Tuning a minibinder against a phosphate-binding protein

The target is a phosphate ABC transporter substrate-binding protein from Holophagaceae, possibly a single domain of it: MRRLLLALALGAALRGQEPLAVIVNPESGVSRLSRTEATNLFMGRTRRLPSGLVALPVEQIHPEGPRARFYEILANLPLPQVRAFWARLYFSGQAQPPRQTLSAEETLQVVAMNRGAIGFVERSRVDRRVRTVLLLSERAEP

The starting binder is a helical miniprotein of 70 residues: MEKEIKESIARLYKIVKKKDPNKSNKDAALLAFWFFENEVEEAGIPATEKFKEISYKVLFDFIKEVEKEE

This is the structural model for those sequences.
């Protein structure tokens, strides 16, 4: 246990990868989500929040943003696979991918304005406009 | 390279607007960019840092352009 921390912590923690917060609207009726529930929402397998509201998944696409890291940590899915998944569903008329934003601030705004919205931002960016329902951090190491 | 990227995004944007006419121009452009990234991946085109920088610049300029048309 001891030096696993040193090797991987030097890589991961020293690179400053802070936890990602999965966030919802404070009036959503949702206070917590499991990783599985969040995965199902972001991958379109379920279309409603546990409270019954129609879900509006939101993701930021900023090049310095956490999009790729989010899918890796949440579900061990490489971003190219997520892109291919949604392209197939969208062009066959079966589903739409998450609504996209350009920044963490825009994500906070969309989530604050839409009761069914679910998004993610770095934890340090969370403020009182939204509610954190799941924290995601780098996967534990051997 | 900018011209080809813009043409690809614009083509995908038109497809998205046709399938989802009530989607805002910004949202349609962002979704078109997602599908552009997928086409790049499927074509095996290396997404170098310079290619990514150019692609995002073209996207941001395209969003401004299509938002003015609303």
């Amino acid at each position: 246990m001891r030096r696993l921390l040193l090797a991987l912590a030097l890589g991961a923690a020293l690179r400053g990868q802070e936890p990602l917060a999965v966030i919802v609207n404070p009036e959503s009726g949702v206070s917590r989500l499991s990783r599985t529930e969040a995965t199902n929402l972001f991958m379109g397998r379920t279309r409603r929040l546990p409270s019954g509201l129609v879900a509006l998944p939101v993701e930021q696409i900023h090049p310095e943003g956490p999009r790729a890291r989010f899918y890796e940590i949440l579900a061990n899915l490489p971003l190219p696979q997520v892109r291919a998944f949604w392209a197939r569903l969208y062009f066959s008329g079966q589903a739409q991918p998450p609504r996209q934003t350009l920044s963490a601030e825009e994500t906070l705004q969309v989530v604050a304005m839409n009761r069914g919205a679910i998004g993610f931002v770095e934890r340090s960016r969370v403020d009182r406009r939204v509610r954190t329902v799941l924290l995601l951090s780098e996967r534990a190491e051997p | 390279m900018e011209k080809e990227i813009k043409e690809s995004i614009a083509r995908l944007y038109k497809i998205v607007k046709k399938k989802d006419p009530n989607k805002s121009n910004k949202d349609a452009a962002l979704l078109a960019f997602w599908f552009f990234e997928n086409e790049v991946e499927e074509a095996g085109i290396p997404a170098t840092e310079k290619f990514k920088e150019i692609s995002y610049k073209v996207l941001f300029d395209f969003i401004k352009e299509v938002e003015k048309e609303e």

The target site mixes greasy and charged surfaces. One helix displays Ala87, Tyr90 and Phe91, with Pro80 and Arg83 further along it. Nearby are a strand carrying Arg99, Gln100 and Thr101, loop residues including Ile61, Pro63, Gln96 and Leu102, and the charged helical residues Glu64, Arg67 and Glu106. The binder lays its second helix across this site, flanked by its first and third.

Each design below makes one mutation in the binder and is compared with the incumbent, the best design so far. All structures and outcomes come from computer prediction, and none is an experimental measurement.

1. What does Leu30Val do in the binder's second helix? Prediction: the mutation is neutral. Valine reaches target Ile61, Gln100 and Leu102 just as leucine does, so a smaller hydrophobic side chain seems adequate here. Binder Leu31 and Tyr56 lose hydrogen bonds to target Gln100 and Arg67, respectively, at no evident net cost. The starting design remains the incumbent.

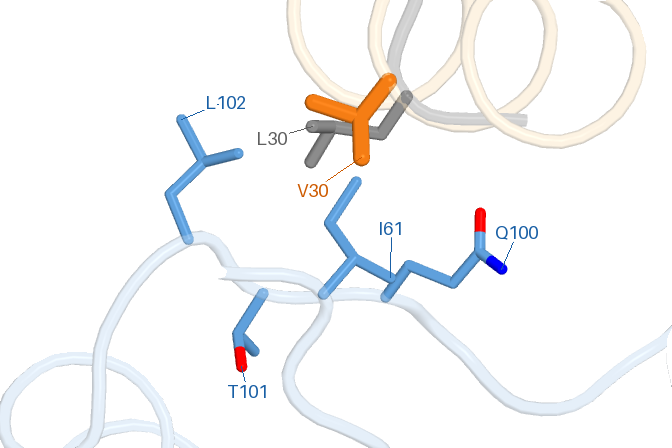
Leu30Val beside target Ile61, Gln100, Thr101 and Leu102, with the old side chain in gray, the new one in orange and target residues in blue. These views use one predicted model apiece and draw its polar contacts as dashes; the discussion ignores those that don't recur across predictions.

2. How does Asn38His fare, further along that helix? Prediction: computed affinity is about the same. Asparagine rests against target Arg83 and hydrogen-bonds to the backbone of Ala84. Histidine gives up that bond but lies against Arg83, Ala84 and Ala87, while binder Ile63 slips off target Leu102. The broader contact may offset the losses, and Asn38 stays.

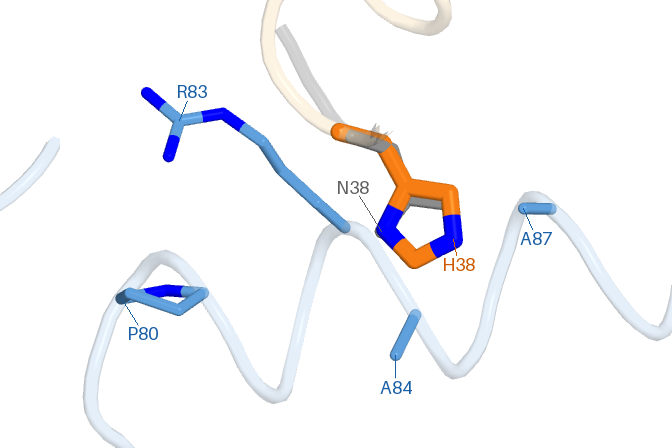
Asn38His with target Pro80, Arg83, Ala84 and Ala87.

3. What happens when Glu41Asp shortens an acidic side chain? Prediction: the mutation is computed to strengthen binding. Glutamate only leans on target Pro80, whereas aspartate keeps that contact and adds a salt bridge to target Arg83. The charge is unchanged, so the gain probably comes from where the shorter side chain holds its carboxylate. This design becomes the incumbent.

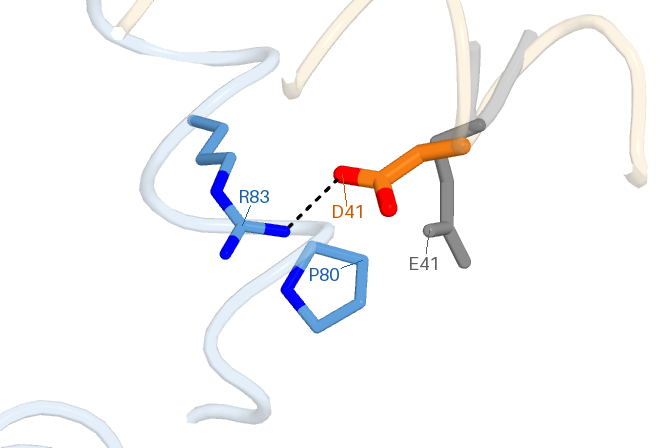
Glu41Asp with target Pro80 and Arg83.

4. What follows from Asp20Asn, in the loop after the binder's first helix? Prediction: the effect is neutral. Aspartate sits against target Tyr90 and hydrogen-bonds to it and to Gln96. Asparagine preserves the interactions with Tyr90 but drops the bond to Gln96, which suggests that neither this bond nor the negative charge matters much. Asp20 is retained.

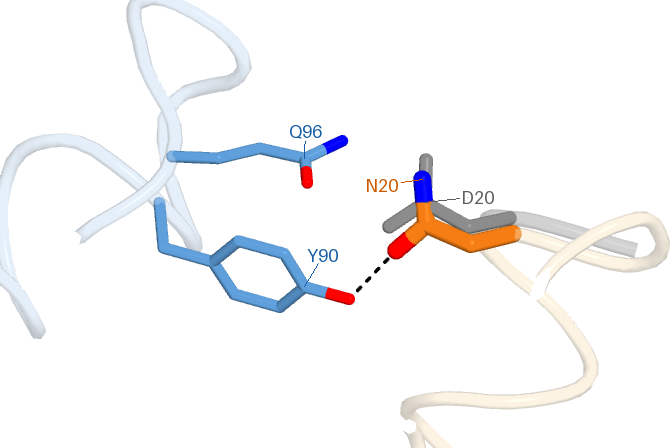
Asp20Asn with target Tyr90 and Gln96.

5. How does the third helix respond to Lys52Ile? Prediction: modelled affinity hardly moves. The lysine has no stable partner on the target in this incumbent. Isoleucine settles against target Pro63, and binder Lys19 picks up target Phe91, but these additions bring no clear benefit. The incumbent stands.

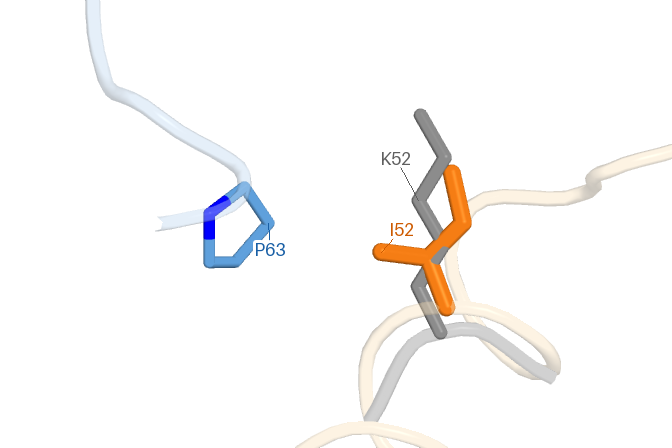
Lys52Ile with target Pro63.

6. What about Asp20Ser, a smaller residue in the loop? Prediction: this mutation is computed to be neutral. Serine keeps the hydrogen bond to target Tyr90 but neither nestles against its ring nor bonds to Gln96; binder Lys19 again meets target Phe91. Aspartate, asparagine and serine all bond to Tyr90, so that may be all this position needs. Asp20 stays.

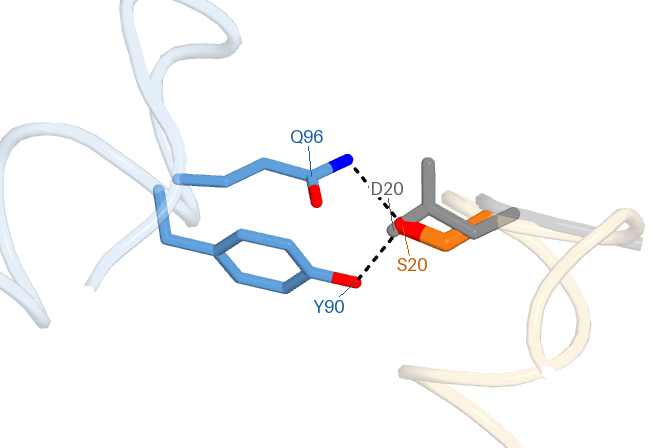
Asp20Ser with target Tyr90 and Gln96.

7. What is the effect of Asn38Glu? Prediction: the mutation is expected to weaken binding. Glutamate keeps the contact with target Arg83 and the backbone hydrogen bond to Ala84, and it lies against Ala84 too, while binder Lys19 gains target Phe91. These contacts do not explain the decline. Since histidine is tolerated, one possibility is that another negative charge sits poorly between binder Glu37 and Asp41. The mutation is dropped.

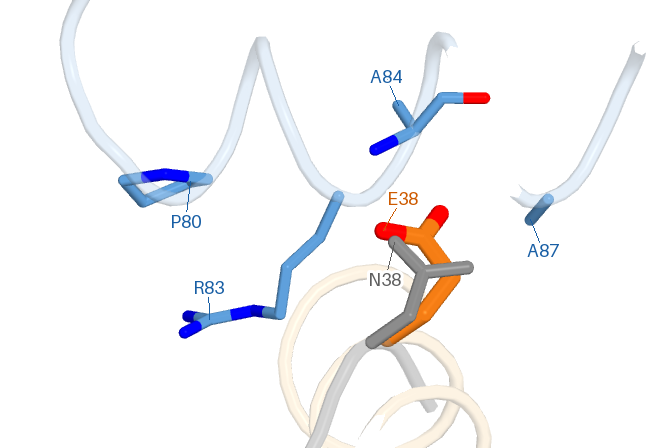
Asn38Glu with target Pro80, Arg83, Ala84 and Ala87.

8. What does a large aromatic ring do in Leu59Trp? Prediction: computed affinity is lower. Leucine, in the third helix, only grazes target Ile61, while tryptophan presses against both Ile61 and Leu102. More contact is therefore no guarantee of a better design. The ring may be too bulky for its surroundings, although the contacts themselves show no problem. Leu59 is kept.

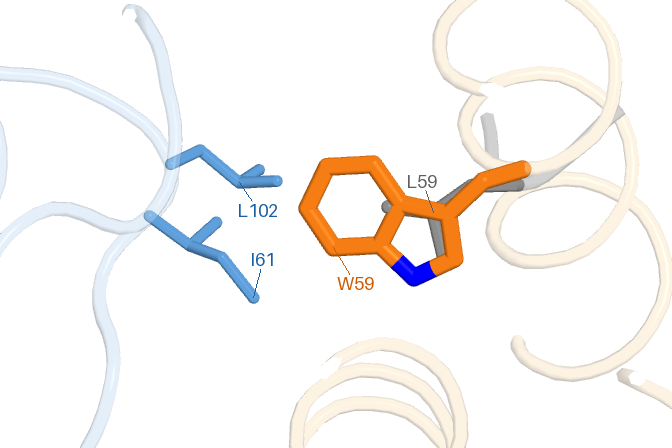
Leu59Trp with target Ile61 and Leu102.

9. How does Lys52Arg, an exchange of basic residues, compare? Prediction: the change is neutral. Arginine reaches target Pro63, where lysine has no lasting contact. As with isoleucine, touching this proline appears to be worth little, and the incumbent is unchanged.

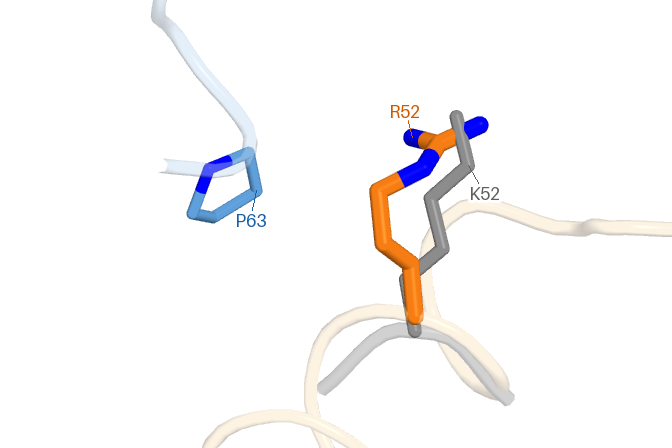
Lys52Arg with target Pro63.

10. What happens with Leu59Arg? Prediction: the mutation is computed to be strongly unfavorable. Leucine's light touch on target Ile61 disappears, and arginine finds no steady partner. So small a loss hardly accounts for so large an effect. Taken with the tryptophan result, it suggests that leucine fills a snug hydrophobic space, perhaps supporting the binder's own fold, where bulk fits poorly and charge worse. Leu59 stays.

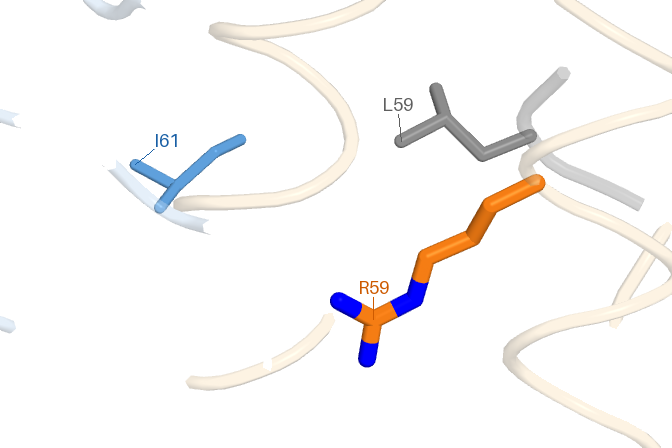
Leu59Arg with target Ile61.

11. What does Phe35Leu do in the middle of the second helix? Prediction: modelled affinity is essentially unchanged. Leucine covers the same patch as phenylalanine, made of target Ala87, Tyr90 and Phe91. Binder Asn38 gains contact with target Ala87, while binder Asp20 no longer leans on target Tyr90. An aromatic ring seems optional here, though Phe35 remains in the incumbent.

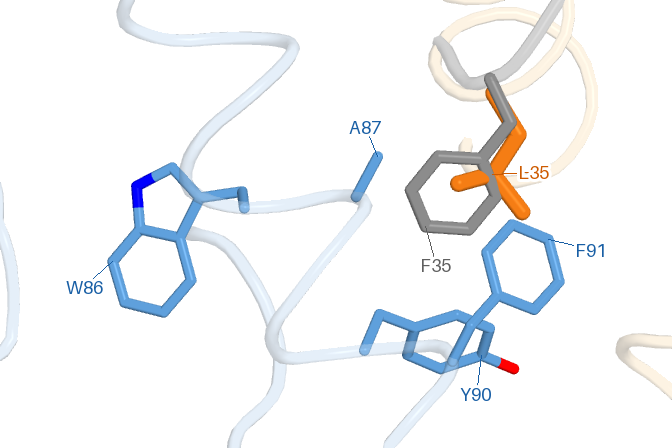
Phe35Leu with target Trp86, Ala87, Tyr90 and Phe91.

12. How does Asp27Ile fare near the start of that helix? Prediction: it is computed to weaken binding greatly. Aspartate forms a salt bridge with target Arg99, which isoleucine cannot do. The mutant cannot be placed reliably on the target, so its contacts are unknown. The charge pair plausibly helps anchor the binder, and Asp27 is kept.

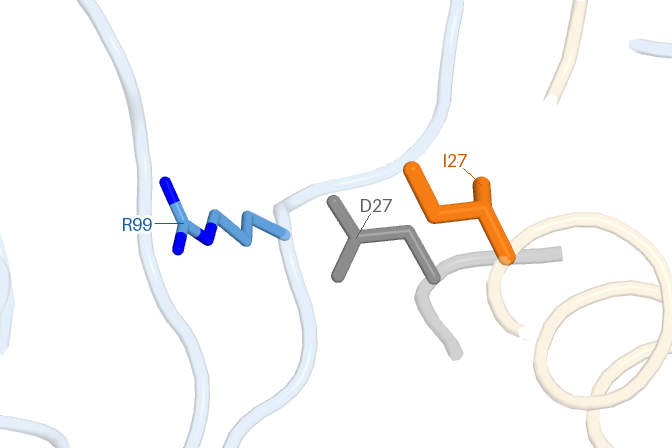
Asp27Ile with target Arg99.

13. What does Leu12Pro do to the first helix? Prediction: computed affinity is far lower. Neither residue makes steady contact with the target, yet the salt bridge between binder Asp27 and target Arg99 is lost. Proline lacks the backbone amide hydrogen that a helix needs, so it probably distorts the binder and disturbs the interface from a distance. The incumbent holds.

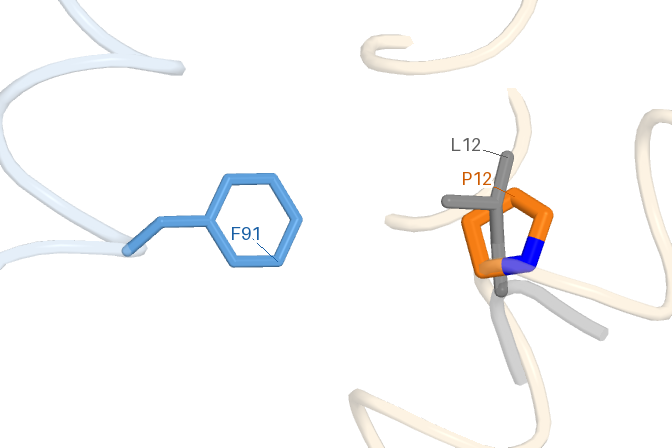
Leu12Pro with target Phe91.

14. What comes of Phe35Met, with its flexible side chain? Prediction: the mutation is computed to be unfavorable. Methionine keeps target Tyr90 and Phe91 but leaves Ala87. Binder Trp34 picks up that alanine and loses target Glu59. A slender, unbranched chain may fill this patch less well than phenylalanine or leucine, and Phe35 stays.

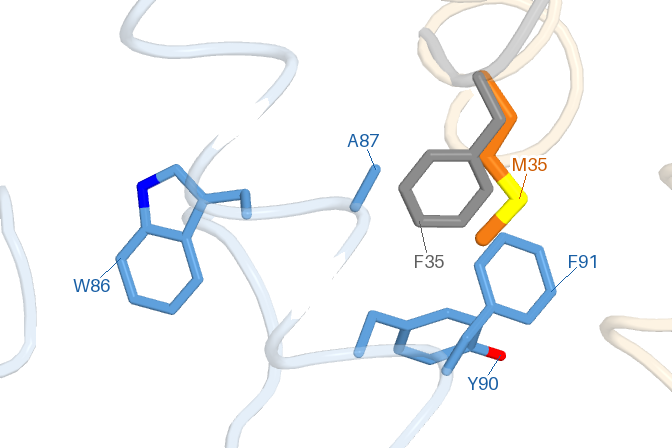
Phe35Met with target Trp86, Ala87, Tyr90 and Phe91.

15. And if Phe35Glu puts a charge there? Prediction: expected affinity falls. Glutamate holds on to target Phe91 alone, abandoning Ala87 and Tyr90. Binder Val16 gains target Phe91, but binder Leu31 loses its backbone hydrogen bond to target Gln100. A carboxylate is likely a poor match for this largely nonpolar surface. The mutation is discarded.

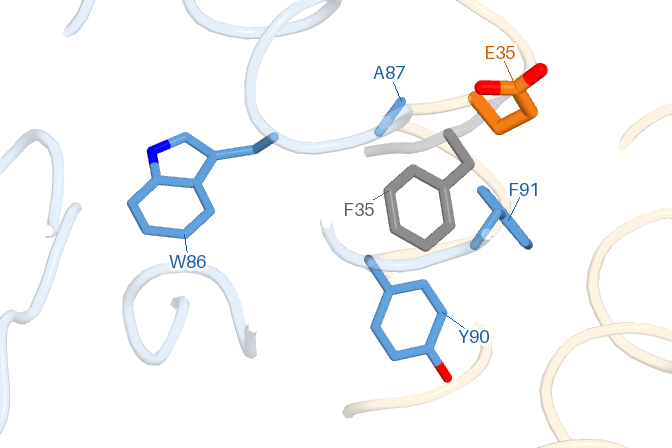
Phe35Glu with target Trp86, Ala87, Tyr90 and Phe91.

16. What does Lys26Tyr do at the start of the second helix? Prediction: the mutation is computed to be beneficial. Lysine forms a salt bridge with target Glu106. Tyrosine hydrogen-bonds to that glutamate instead and lies against both it and Leu102, while binder Leu30 gains target Thr101. A ring that covers nonpolar surface and still offers a polar tip seems to outweigh an exposed charge pair. This design, which also carries Asp41, is the new incumbent.

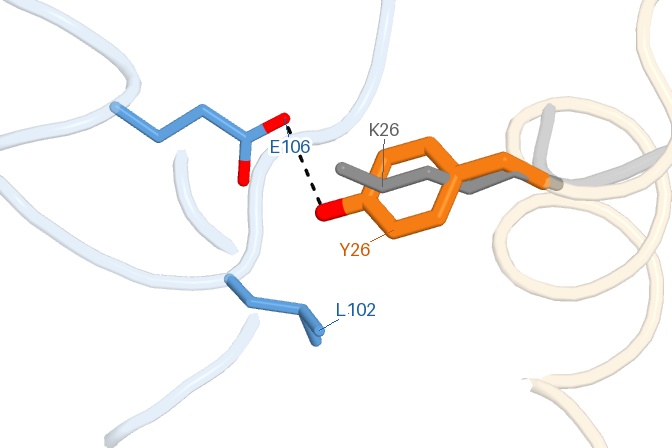
Lys26Tyr with target Leu102 and Glu106.

17. How does Lys52Arg behave in this new background? Prediction: modelled affinity is about level. In this incumbent, the lysine forms a salt bridge with target Glu64. Arginine gives up that bridge and just brushes target Pro63, so the pairing appears to contribute little. Lys52 is retained.

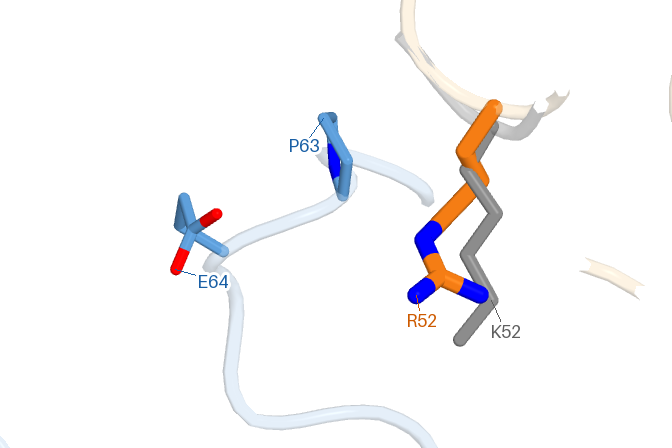
Lys52Arg with target Pro63 and Glu64.

18. What does the added hydroxyl of Phe35Tyr do? Prediction: it is expected to weaken binding. Tyrosine contacts target Ala87, Tyr90 and Phe91 just as phenylalanine does. Binder Asp20 stops leaning on target Tyr90, but that also happens with the neutral Phe35Leu, so the contacts leave the result unexplained. The hydroxyl may be an awkward fit in a nonpolar patch. Phe35 stays.

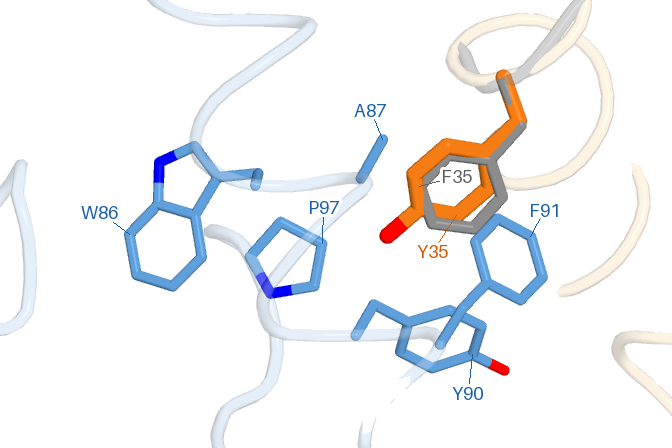
Phe35Tyr with target Trp86, Ala87, Tyr90, Phe91 and Pro97.

19. What happens when Trp34Asn puts a small polar residue in the middle of the interface? Prediction: computed affinity is higher. Tryptophan spreads over target Glu59, Arg83, Trp86, Pro97, Pro98 and Gln100. Asparagine keeps only the contact with Gln100, but forms hydrogen bonds to it and to target Arg67. Several of these neighbors are charged or polar, and they may be better served by an amide than by a large ring. The design becomes the incumbent.

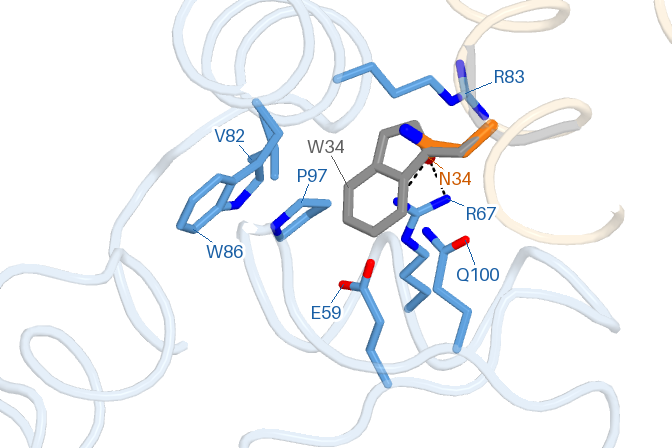
Trp34Asn with target Glu59, Arg67, Arg83, Trp86, Pro97 and Gln100.

The best design overall combines Glu41Asp, Lys26Tyr and Trp34Asn. Its predicted affinity is far higher than that of the starting design, and its interface is modelled with confidence.

Its sequence is: MEKEIKESIARLYKIVKKKDPNKSNYDAALLAFNFFENEVDEAGIPATEKFKEISYKVLFDFIKEVEKEE

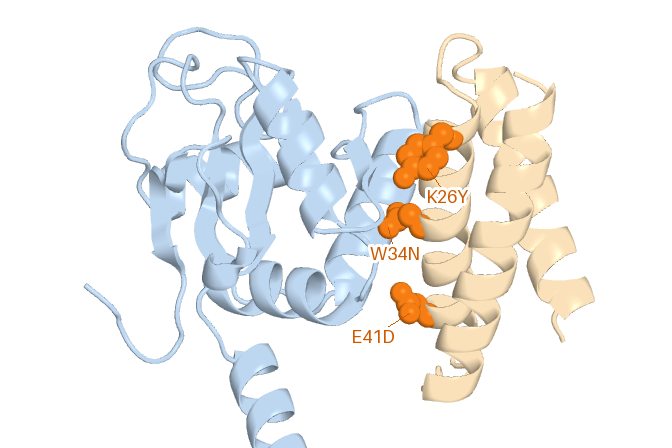
The final complex, with the target in pale blue, the binder in pale orange and the side chains that differ from the start as orange spheres.

What does this target want from a binder? The predictions favor a second helix that matches the site's changing chemistry. On the polar side, that means aspartate at binder position 27 for target Arg99, aspartate at 41 for target Arg83, and asparagine at 34 to hydrogen-bond with target Arg67 and Gln100. Tyrosine at 26 suits target Leu102 and Glu106 together. On the nonpolar side, position 35 does best with phenylalanine or leucine against target Ala87, Tyr90 and Phe91, and position 30 accepts leucine or valine against target Ile61 and Leu102.

There is more freedom at binder position 20, where each residue tried hydrogen-bonds to target Tyr90, and at 52, where lysine, arginine and isoleucine fare alike. The predictions argue against replacing Asp27 with isoleucine, against glutamate at 38, and against methionine, glutamate or tyrosine at 35. They also favor keeping Leu12 and Leu59, which make little contact with the target: proline at the first, and bulk or charge at the second, all lower the predicted affinity.